Scientist: The target is the DNA-binding transcriptional regulator BolA: MIQQRIEEKLQQAFAPQHLAVINESYMHNVPEGSESHFKVVVVTPAFEGQRLLARHRAVNSALAHELANDIHALAIHTYTPQEWQAQQESAPASPNCKGGFHLG

The starting minibinder is: MSEVERAYRLWRELRRLARRLEREYRRRGLPLAEEIYEDVRNAGVLWNGLTLPEMLRIMEDIKEEIENGEPVDLRELRAGIRMARRFLRRVQ

In silico complex, binder last:
Amino acid sequence: MIQQRIEEKLQQAFAPQHLAVINESYMHNVPEGSESHFKVVVVTPAFEGQRLLARHRAVNSALAHELANDIHALAIHTYTPQEWQAQQESAPASPNCKGGFHLG
Amino acid sequence: MSEVERAYRLWRELRRLARRLEREYRRRGLPLAEEIYEDVRNAGVLWNGLTLPEMLRIMEDIKEEIENGEPVDLRELRAGIRMARRFLRRVQ
Repeated sequence: MIQQRIEEKLQQAFAPQHLAVINESYMHNVPEGSESHFKVVVVTPAFEGQRLLARHRAVNSALAHELANDIHALAIHTYTPQEWQAQQESAPASPNCKGGFHLG
Repeated sequence: MSEVERAYRLWRELRRLARRLEREYRRRGLPLAEEIYEDVRNAGVLWNGLTLPEMLRIMEDIKEEIENGEPVDLRELRAGIRMARRFLRRVQ
């Protein structure tokens, strides 16, 4: 429900070549079935020539209602298609992916 | 103090905290590409979920806004400082 609205708004605002909207609420101390924590990956040529700050403000503006009323957290990753390809079409991981790092 | 001067002071404080975070991540072997996650009500919408390199890039964009005389939202800078302090407590 909230996920679909986020998808629709980002499609309309950016016409992205790649869009991912991921409910990450299960990774947090929230009630079961919550739609409170999302990651979005927006890949669009519309970001060409835009600094990262401008891209993130544009996404925040497109989702202003959801940020004010529905969701608690939003991780935003924005790319041009060229940047996306250079990053091997992969977005950053969420924080609990610790694989035995040791400080030497 | 003018609003510009206040923005520069907050920006410098946030930069110092972000550099401390970067040093702690490197010292501990933590991945710099890991998201720095916090509730939007604590960190505001701008900073939530950024990786450390993304945070530093956004800070440079804000510095350019300040230098160009563009309006700067001091609440965004203050939210970033709160988030950086929370994360430093987690990694120290």

All structures and binding outcomes here come from computation, not experiment.

The first swap is I58F, where the binder's second helix rests against target L52 and L53. Does predicted binding go down?

Colleague: Yes, it goes down. F58 keeps both leucines and reaches target H56, but the pose shifts. The larger ring may be hard to accommodate in this sequence. The starting design remains the current lead.

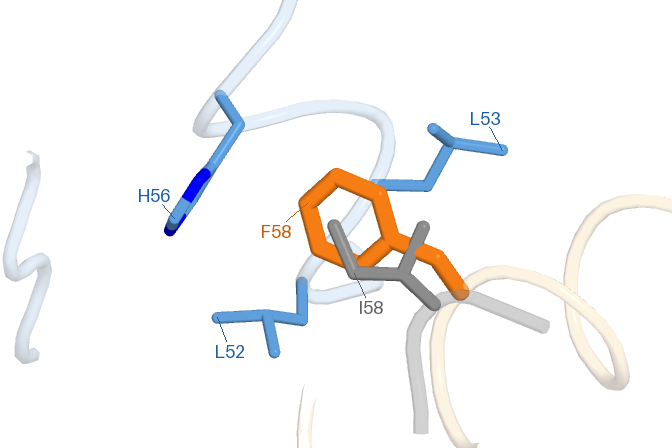
I58F beside target L52, L53 and H56, with the old side chain gray, the new one orange and target residues blue. These views use one predicted model apiece and draw its polar contacts as dashes; only those that persist from model to model count as bonds in the text.

Scientist: In the binder's loops, Y37 touches target H28, H37 and A73 and hydrogen-bonds to H37, while T51 touches target P92. Would I regret ordering Y37L/T51I?

Colleague: Probably; predicted binding gets much worse, and no reliable pose emerges. Leucine lacks tyrosine's ring and hydroxyl, which likely suit those histidines, but either swap could be responsible.

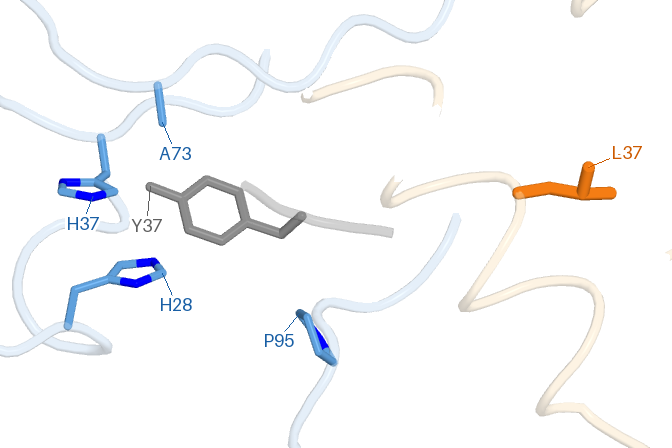
Y37L laid onto the earlier design's pose, with target H28, H37, A73 and P95.

Scientist: Binder loop residue E35 forms a salt bridge with target K39, hydrogen-bonds to target H77 and pairs backbones with target A93, but sits near the like charge of target E24. Does E35F retain, exceed or fall short of the current lead's binding?

Colleague: It is predicted to retain it. F35 makes no lasting contact, so perhaps relief from the repulsion offsets the lost bonds. The swap isn't kept.

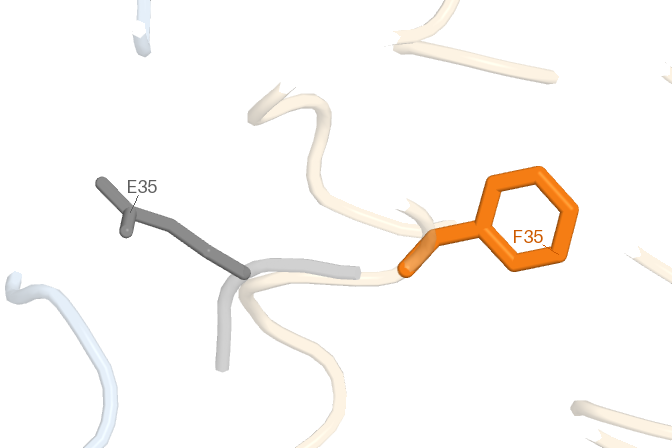
E35F, with the old binder laid onto the new pose.

Scientist: E35Y/R57V replaces that same glutamate, plus a helix 2 arginine lying against target L52. Would it give me a better binder?

Colleague: No, an equivalent one in the predictions, so the current lead stands. Y35 has no stable partner, and V57 still touches target L52, a contact that apparently needs no charge. Binder N48 and E64 gain packing against target A73 and R51, respectively, which may compensate for the losses.

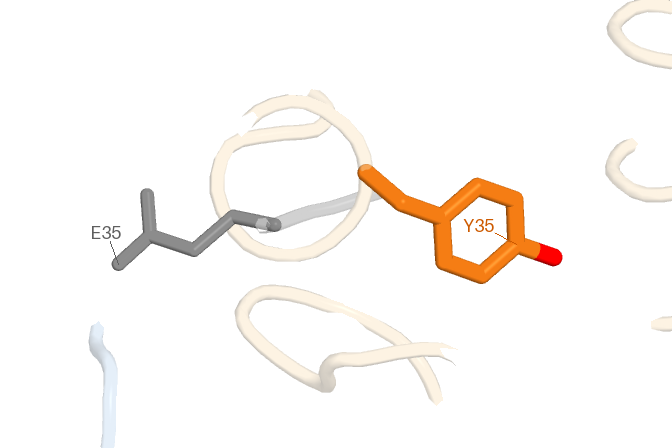
E35Y, with the old binder laid onto the new pose.

Scientist: Binder loop residue V40 touches target H72 and A73, with a backbone hydrogen bond to H72. In helix 2, E65 forms a salt bridge with target R57. Does binding drop after V40Q/E65W?

Colleague: Yes, predicted binding drops sharply, and the binder can't be placed with confidence. Tryptophan cannot form the salt bridge, and glutamine may fit poorly where a compact valine sat, but their effects can't be separated.

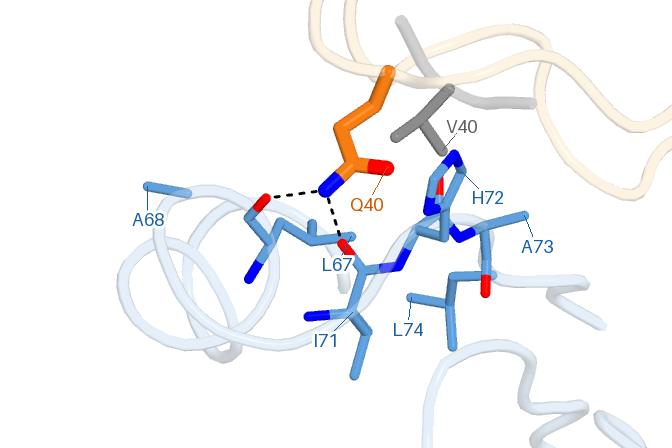
V40Q among target L67, I71, H72, A73 and L74.

Scientist: On binder helix 2, E54 hydrogen-bonds to target H77 and E64 pairs with target R51. Is E54D/E64D an order I'd regret?

Colleague: Not really; modelled binding is about unchanged. D54 trades the hydrogen bond for contact with target L52, while D64 lies against target R51 and keeps the salt bridge. Preserving both charges probably softens the effect of shortening. Neither swap carries forward.

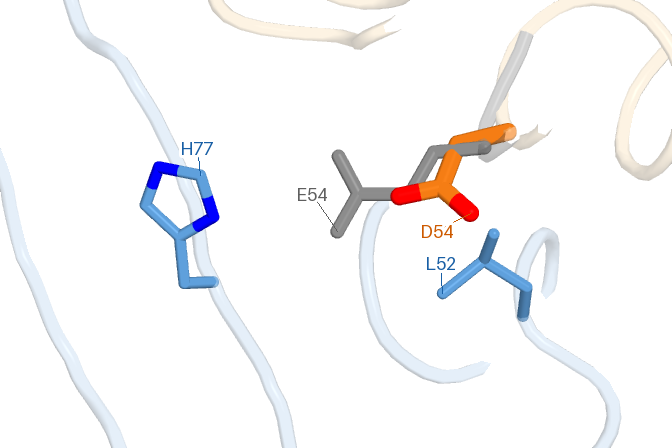
E54D with target L52 and H77.

Scientist: Binder loop residue L50 only grazes target H56. Does L50I match, beat or trail the current lead?

Colleague: It matches it in predicted binding and isn't adopted. I50 has no persistent contact, and the leucine probably contributed little to begin with.

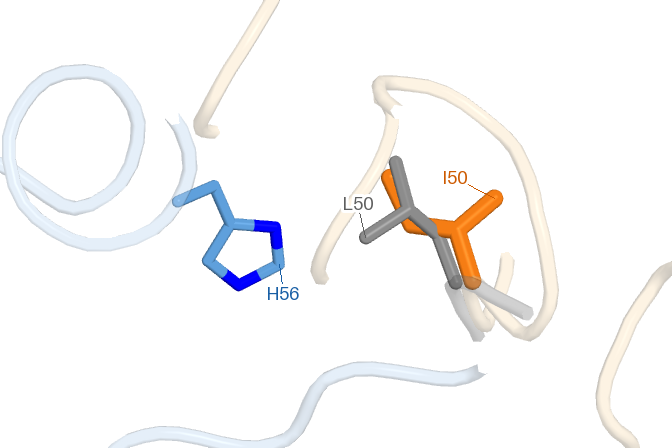
L50I with target H56.

Scientist: Binder P31 is in a loop with no regular target partner, and E76 in helix 3 forms a salt bridge with target R57. Would P31I/E76Y get me a better binder?

Colleague: No, a worse one by prediction. Neither new residue holds on to the target. The lost charge pair is a plausible cause, though removing proline could also loosen the loop.

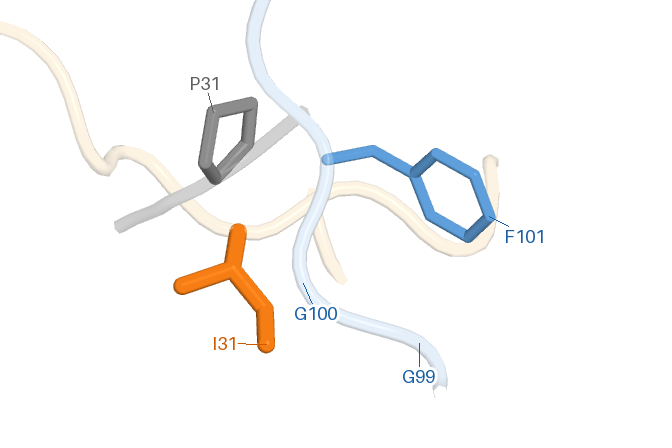
P31I with target G99, G100 and F101.

Scientist: E35R reverses the charge of the binder glutamate that bonds to target K39, H77 and A93. Does binding go down?

Colleague: Yes, it is predicted to. R35 still touches and hydrogen-bonds to target H77, and binder L50 settles against target H56, but the links to K39 and A93 are gone. Since neutral rings were tolerated here, a positive charge near target K39 is the likely problem.

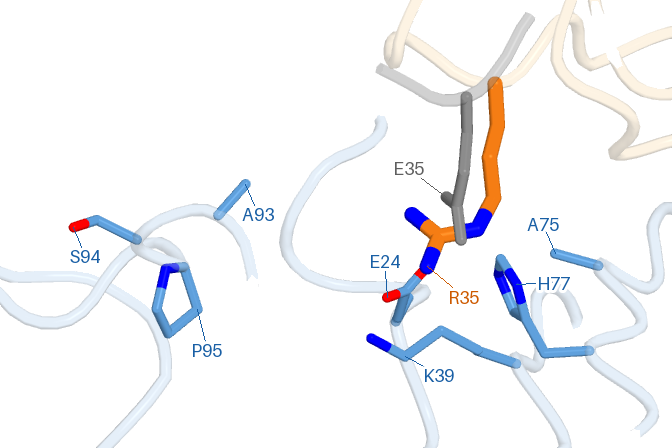
E35R with target E24, K39, H77 and A93.

Scientist: E54Q removes the charge from the helix 2 residue that hydrogen-bonds to target H77. Would I regret that one?

Colleague: No, it improves predicted binding and becomes the current lead. Q54 lies against target L52 and hydrogen-bonds to the backbone of target I76. An amide can donate a hydrogen bond where a carboxylate cannot, which may explain the gain. Binder E35 also picks up target A75 and escapes the repulsion from target E24, while binder N48 meets target A73.

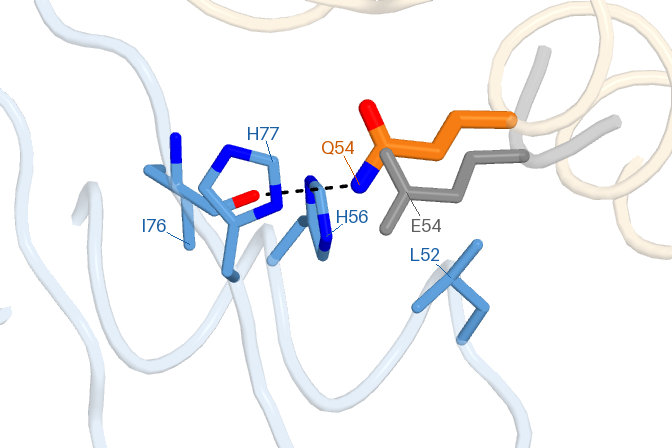
E54Q with target L52, H56, I76 and H77.

Scientist: In helix 2, the binder's own L52 has no stable target contact, while I58 now touches target L52, L53 and H56. Does L52I/I58F retain, exceed or fall short of the current lead's binding?

Colleague: It exceeds it in the predictions, and both swaps carry forward. F58 covers the same residues, I52 still has no partner, and binder N48 gains a hydrogen bond to the backbone of target H72. I58F alone hurt the starting design, so Q54 or I52 may help the ring fit, but neither new swap can take sole credit.

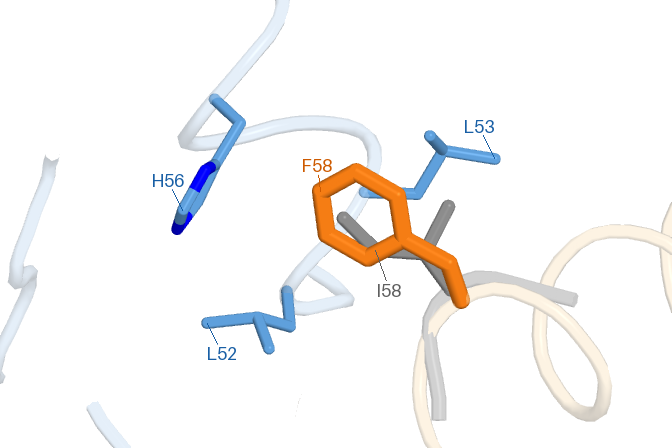
I58F with target L52, L53 and H56.

Scientist: Binder loop residue V45 sits against target N60 and L67. Does binding fall with V45P?

Colleague: Yes, computed binding falls a long way. P45 keeps both contacts, but binder E35 loses target A75, and binder Q54 loses target L52 and its bond to I76. Proline restricts the backbone, which may pull distant parts of the interface out of position.

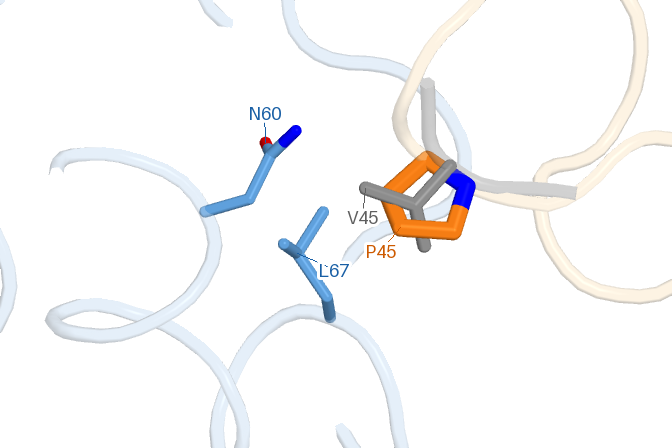
V45P with target N60 and L67.

Scientist: V45P/M59V changes that same valine by target N60 and L67, along with binder M59, a helix 2 residue without a consistent target contact. Would I regret ordering it?

Colleague: No, predicted binding improves, making this the current lead. P45 again touches target N60 and L67, and now the distant contacts survive. M59V is the only difference from the previous design, so it accounts for the rescue, although V59 doesn't engage the target. It may adjust the binder's internal packing to accommodate proline.

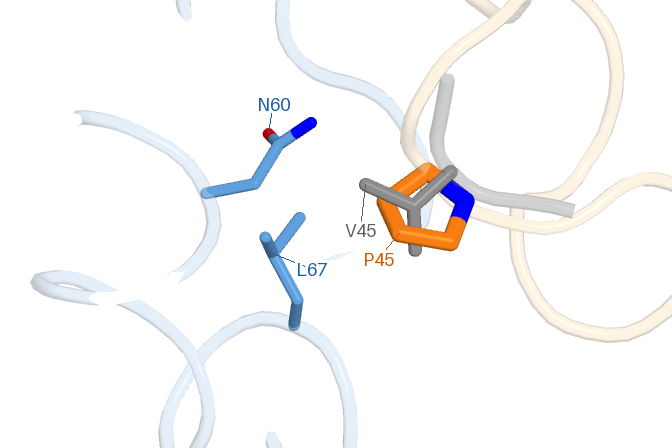
V45P in the V45P/M59V design, with target N60 and L67.

Scientist: Binder Q54 touches target L52 and bonds to the target's I76 backbone, and binder loop residue E70 now pairs with target R51. Would Q54N/E70I give me a better binder?

Colleague: No, it is predicted to be far worse. N54 keeps target L52 but seems too short to reach I76, and I70 loses the salt bridge. Binder N48 also loses its bond to target H72, though binder E64 gains packing against target R51. Both swaps may contribute.

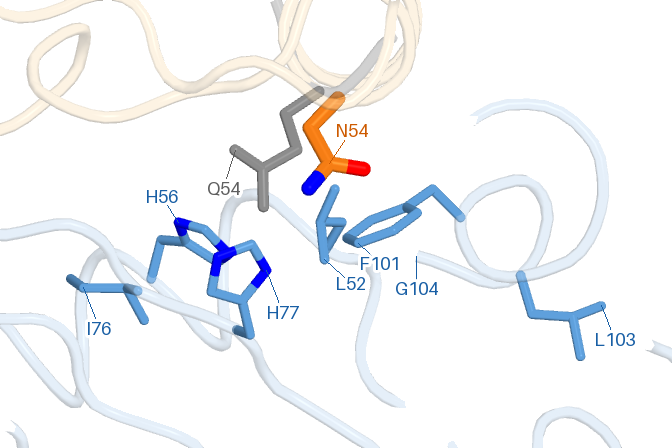
Q54N with target L52, H56, I76 and H77.

Scientist: Binder loop residue L46 leans on target L53, and binder R57 on target L52. Does binding weaken after L46N/R57E?

Colleague: Yes, it is expected to weaken. N46 leaves the leucine to hydrogen-bond with target N60, while E57 stays on target L52. Binder Y37 gains contact with target H37, but P45 loses target L67 and N48 loses its bond to target H72. Reduced hydrophobic packing may be the cost, although the charge reversal could matter too.

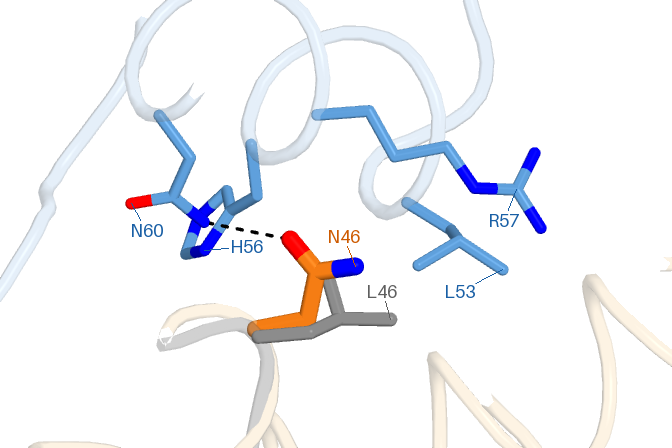
L46N with target L53, H56, R57 and N60.

Scientist: Binder loop residue N48 touches target A73 and bonds to the target's H72 backbone, much as Q54 bonds to its I76 backbone. Is N48G/Q54D something I'd regret?

Colleague: Probably; modelled binding gets worse. G48 only brushes target L74, and D54 keeps just target L52. Binder E35 gains packing against target H77, and P45 a backbone hydrogen bond to target N60, but these apparently don't replace what the amides provided.

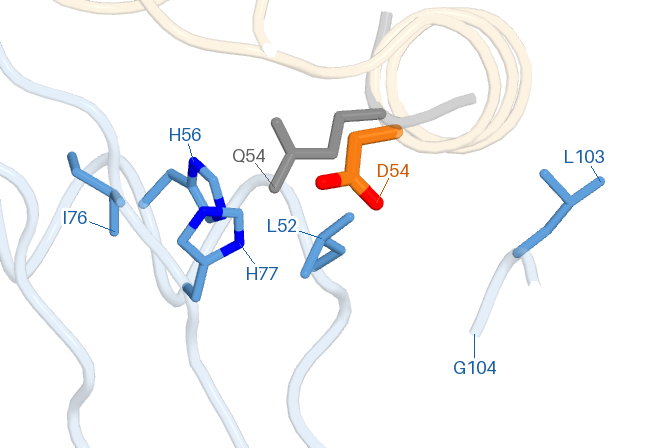
Q54D with target L52, H56, I76 and H77.

Scientist: E64D shortens the helix 2 side chain that forms a salt bridge with target R51. Does it match, beat or trail the current lead?

Colleague: It matches it in predicted binding and isn't kept. D64 hardly reaches target R51. Binder E70 also pairs with that arginine, which may make this bridge dispensable.

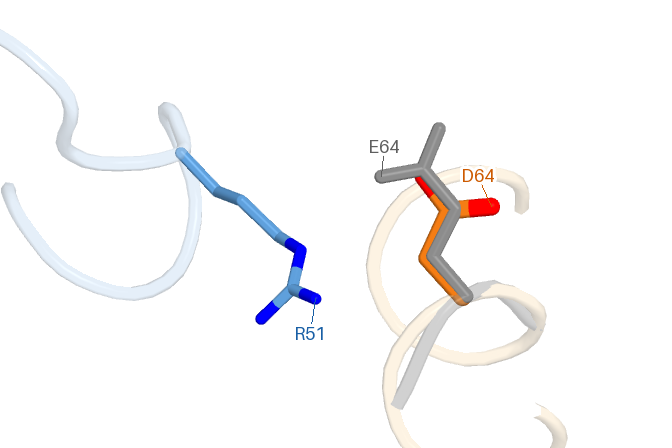
E64D with target R51.

Scientist: In the binder's loops, A33 skims target G99 and P45 rests on target N60 and L67. Would A33N/P45Y give me a better binder than I have now?

Colleague: No, an equivalent one by prediction, so the current lead stays. N33 skims target G100, and Y45 touches target L67 and hydrogen-bonds to its backbone. Binder L46 and R57 gain target H56 and L103, respectively. Meanwhile, binder Y37 loses target E24 and A75, and V40 loses its backbone bond to target H72. The gains and losses seem to cancel.

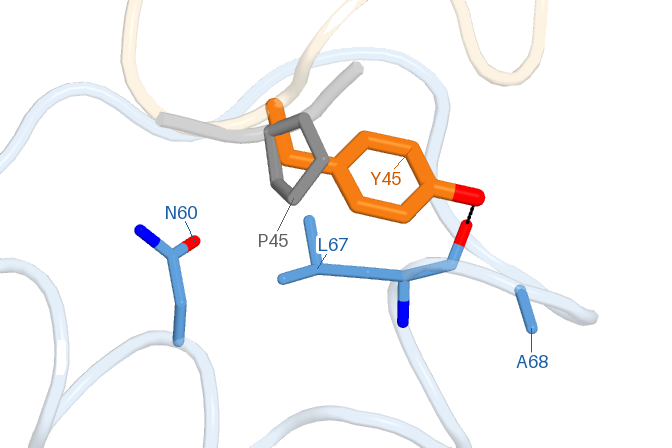
P45Y with target N60, L67 and A68.

Scientist: Which design is best overall?

Colleague: The one carrying V45P/L52I/E54Q/I58F/M59V. It has a confidently modelled interface and is predicted to bind far better than the start: MSEVERAYRLWRELRRLARRLEREYRRRGLPLAEEIYEDVRNAGPLWNGLTIPQMLRFVEDIKEEIENGEPVDLRELRAGIRMARRFLRRVQ

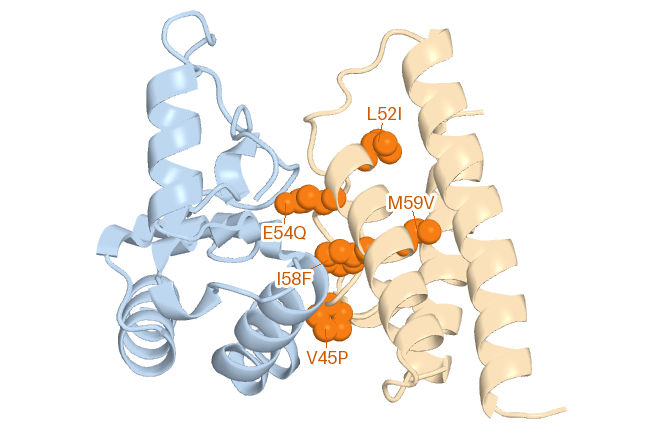
The final complex, with the target pale blue, the binder pale orange and side chains that differ from the start as orange spheres.

Scientist: So what does BolA want from a binder?

Colleague: The predictions favor hydrophobic cover for target L52, L53 and H56, supplied here by binder F58 with L46 and I62, while binder D61 hydrogen-bonds to the backbone of those target leucines. They also favor bonds to the target backbone at I76, from binder Q54, and at H72, from binder V40 and N48. Glutamine at 54 has the clearest support, since it helps as a single swap.

In the binder's loops, the favored design has tyrosine at 37, bonding to target E24 and lying against H28, A73 and A75. Position 45 touches target L67, and proline there is favored only in company with M59V, much as F58 depends on the surrounding sequence. Acidic side chains meet the target's arginines: binder E64 and E70 at R51, and binder E65 and E76 at R57.

The predictions argue against arginine at binder position 35, which accepts glutamate or a neutral ring. Less firmly, because the swaps came in pairs, they argue against shortening Q54, stripping the side chain from N48, removing the Y37 ring, making V40 or L46 polar, or giving up the acids at 65, 70 and 76.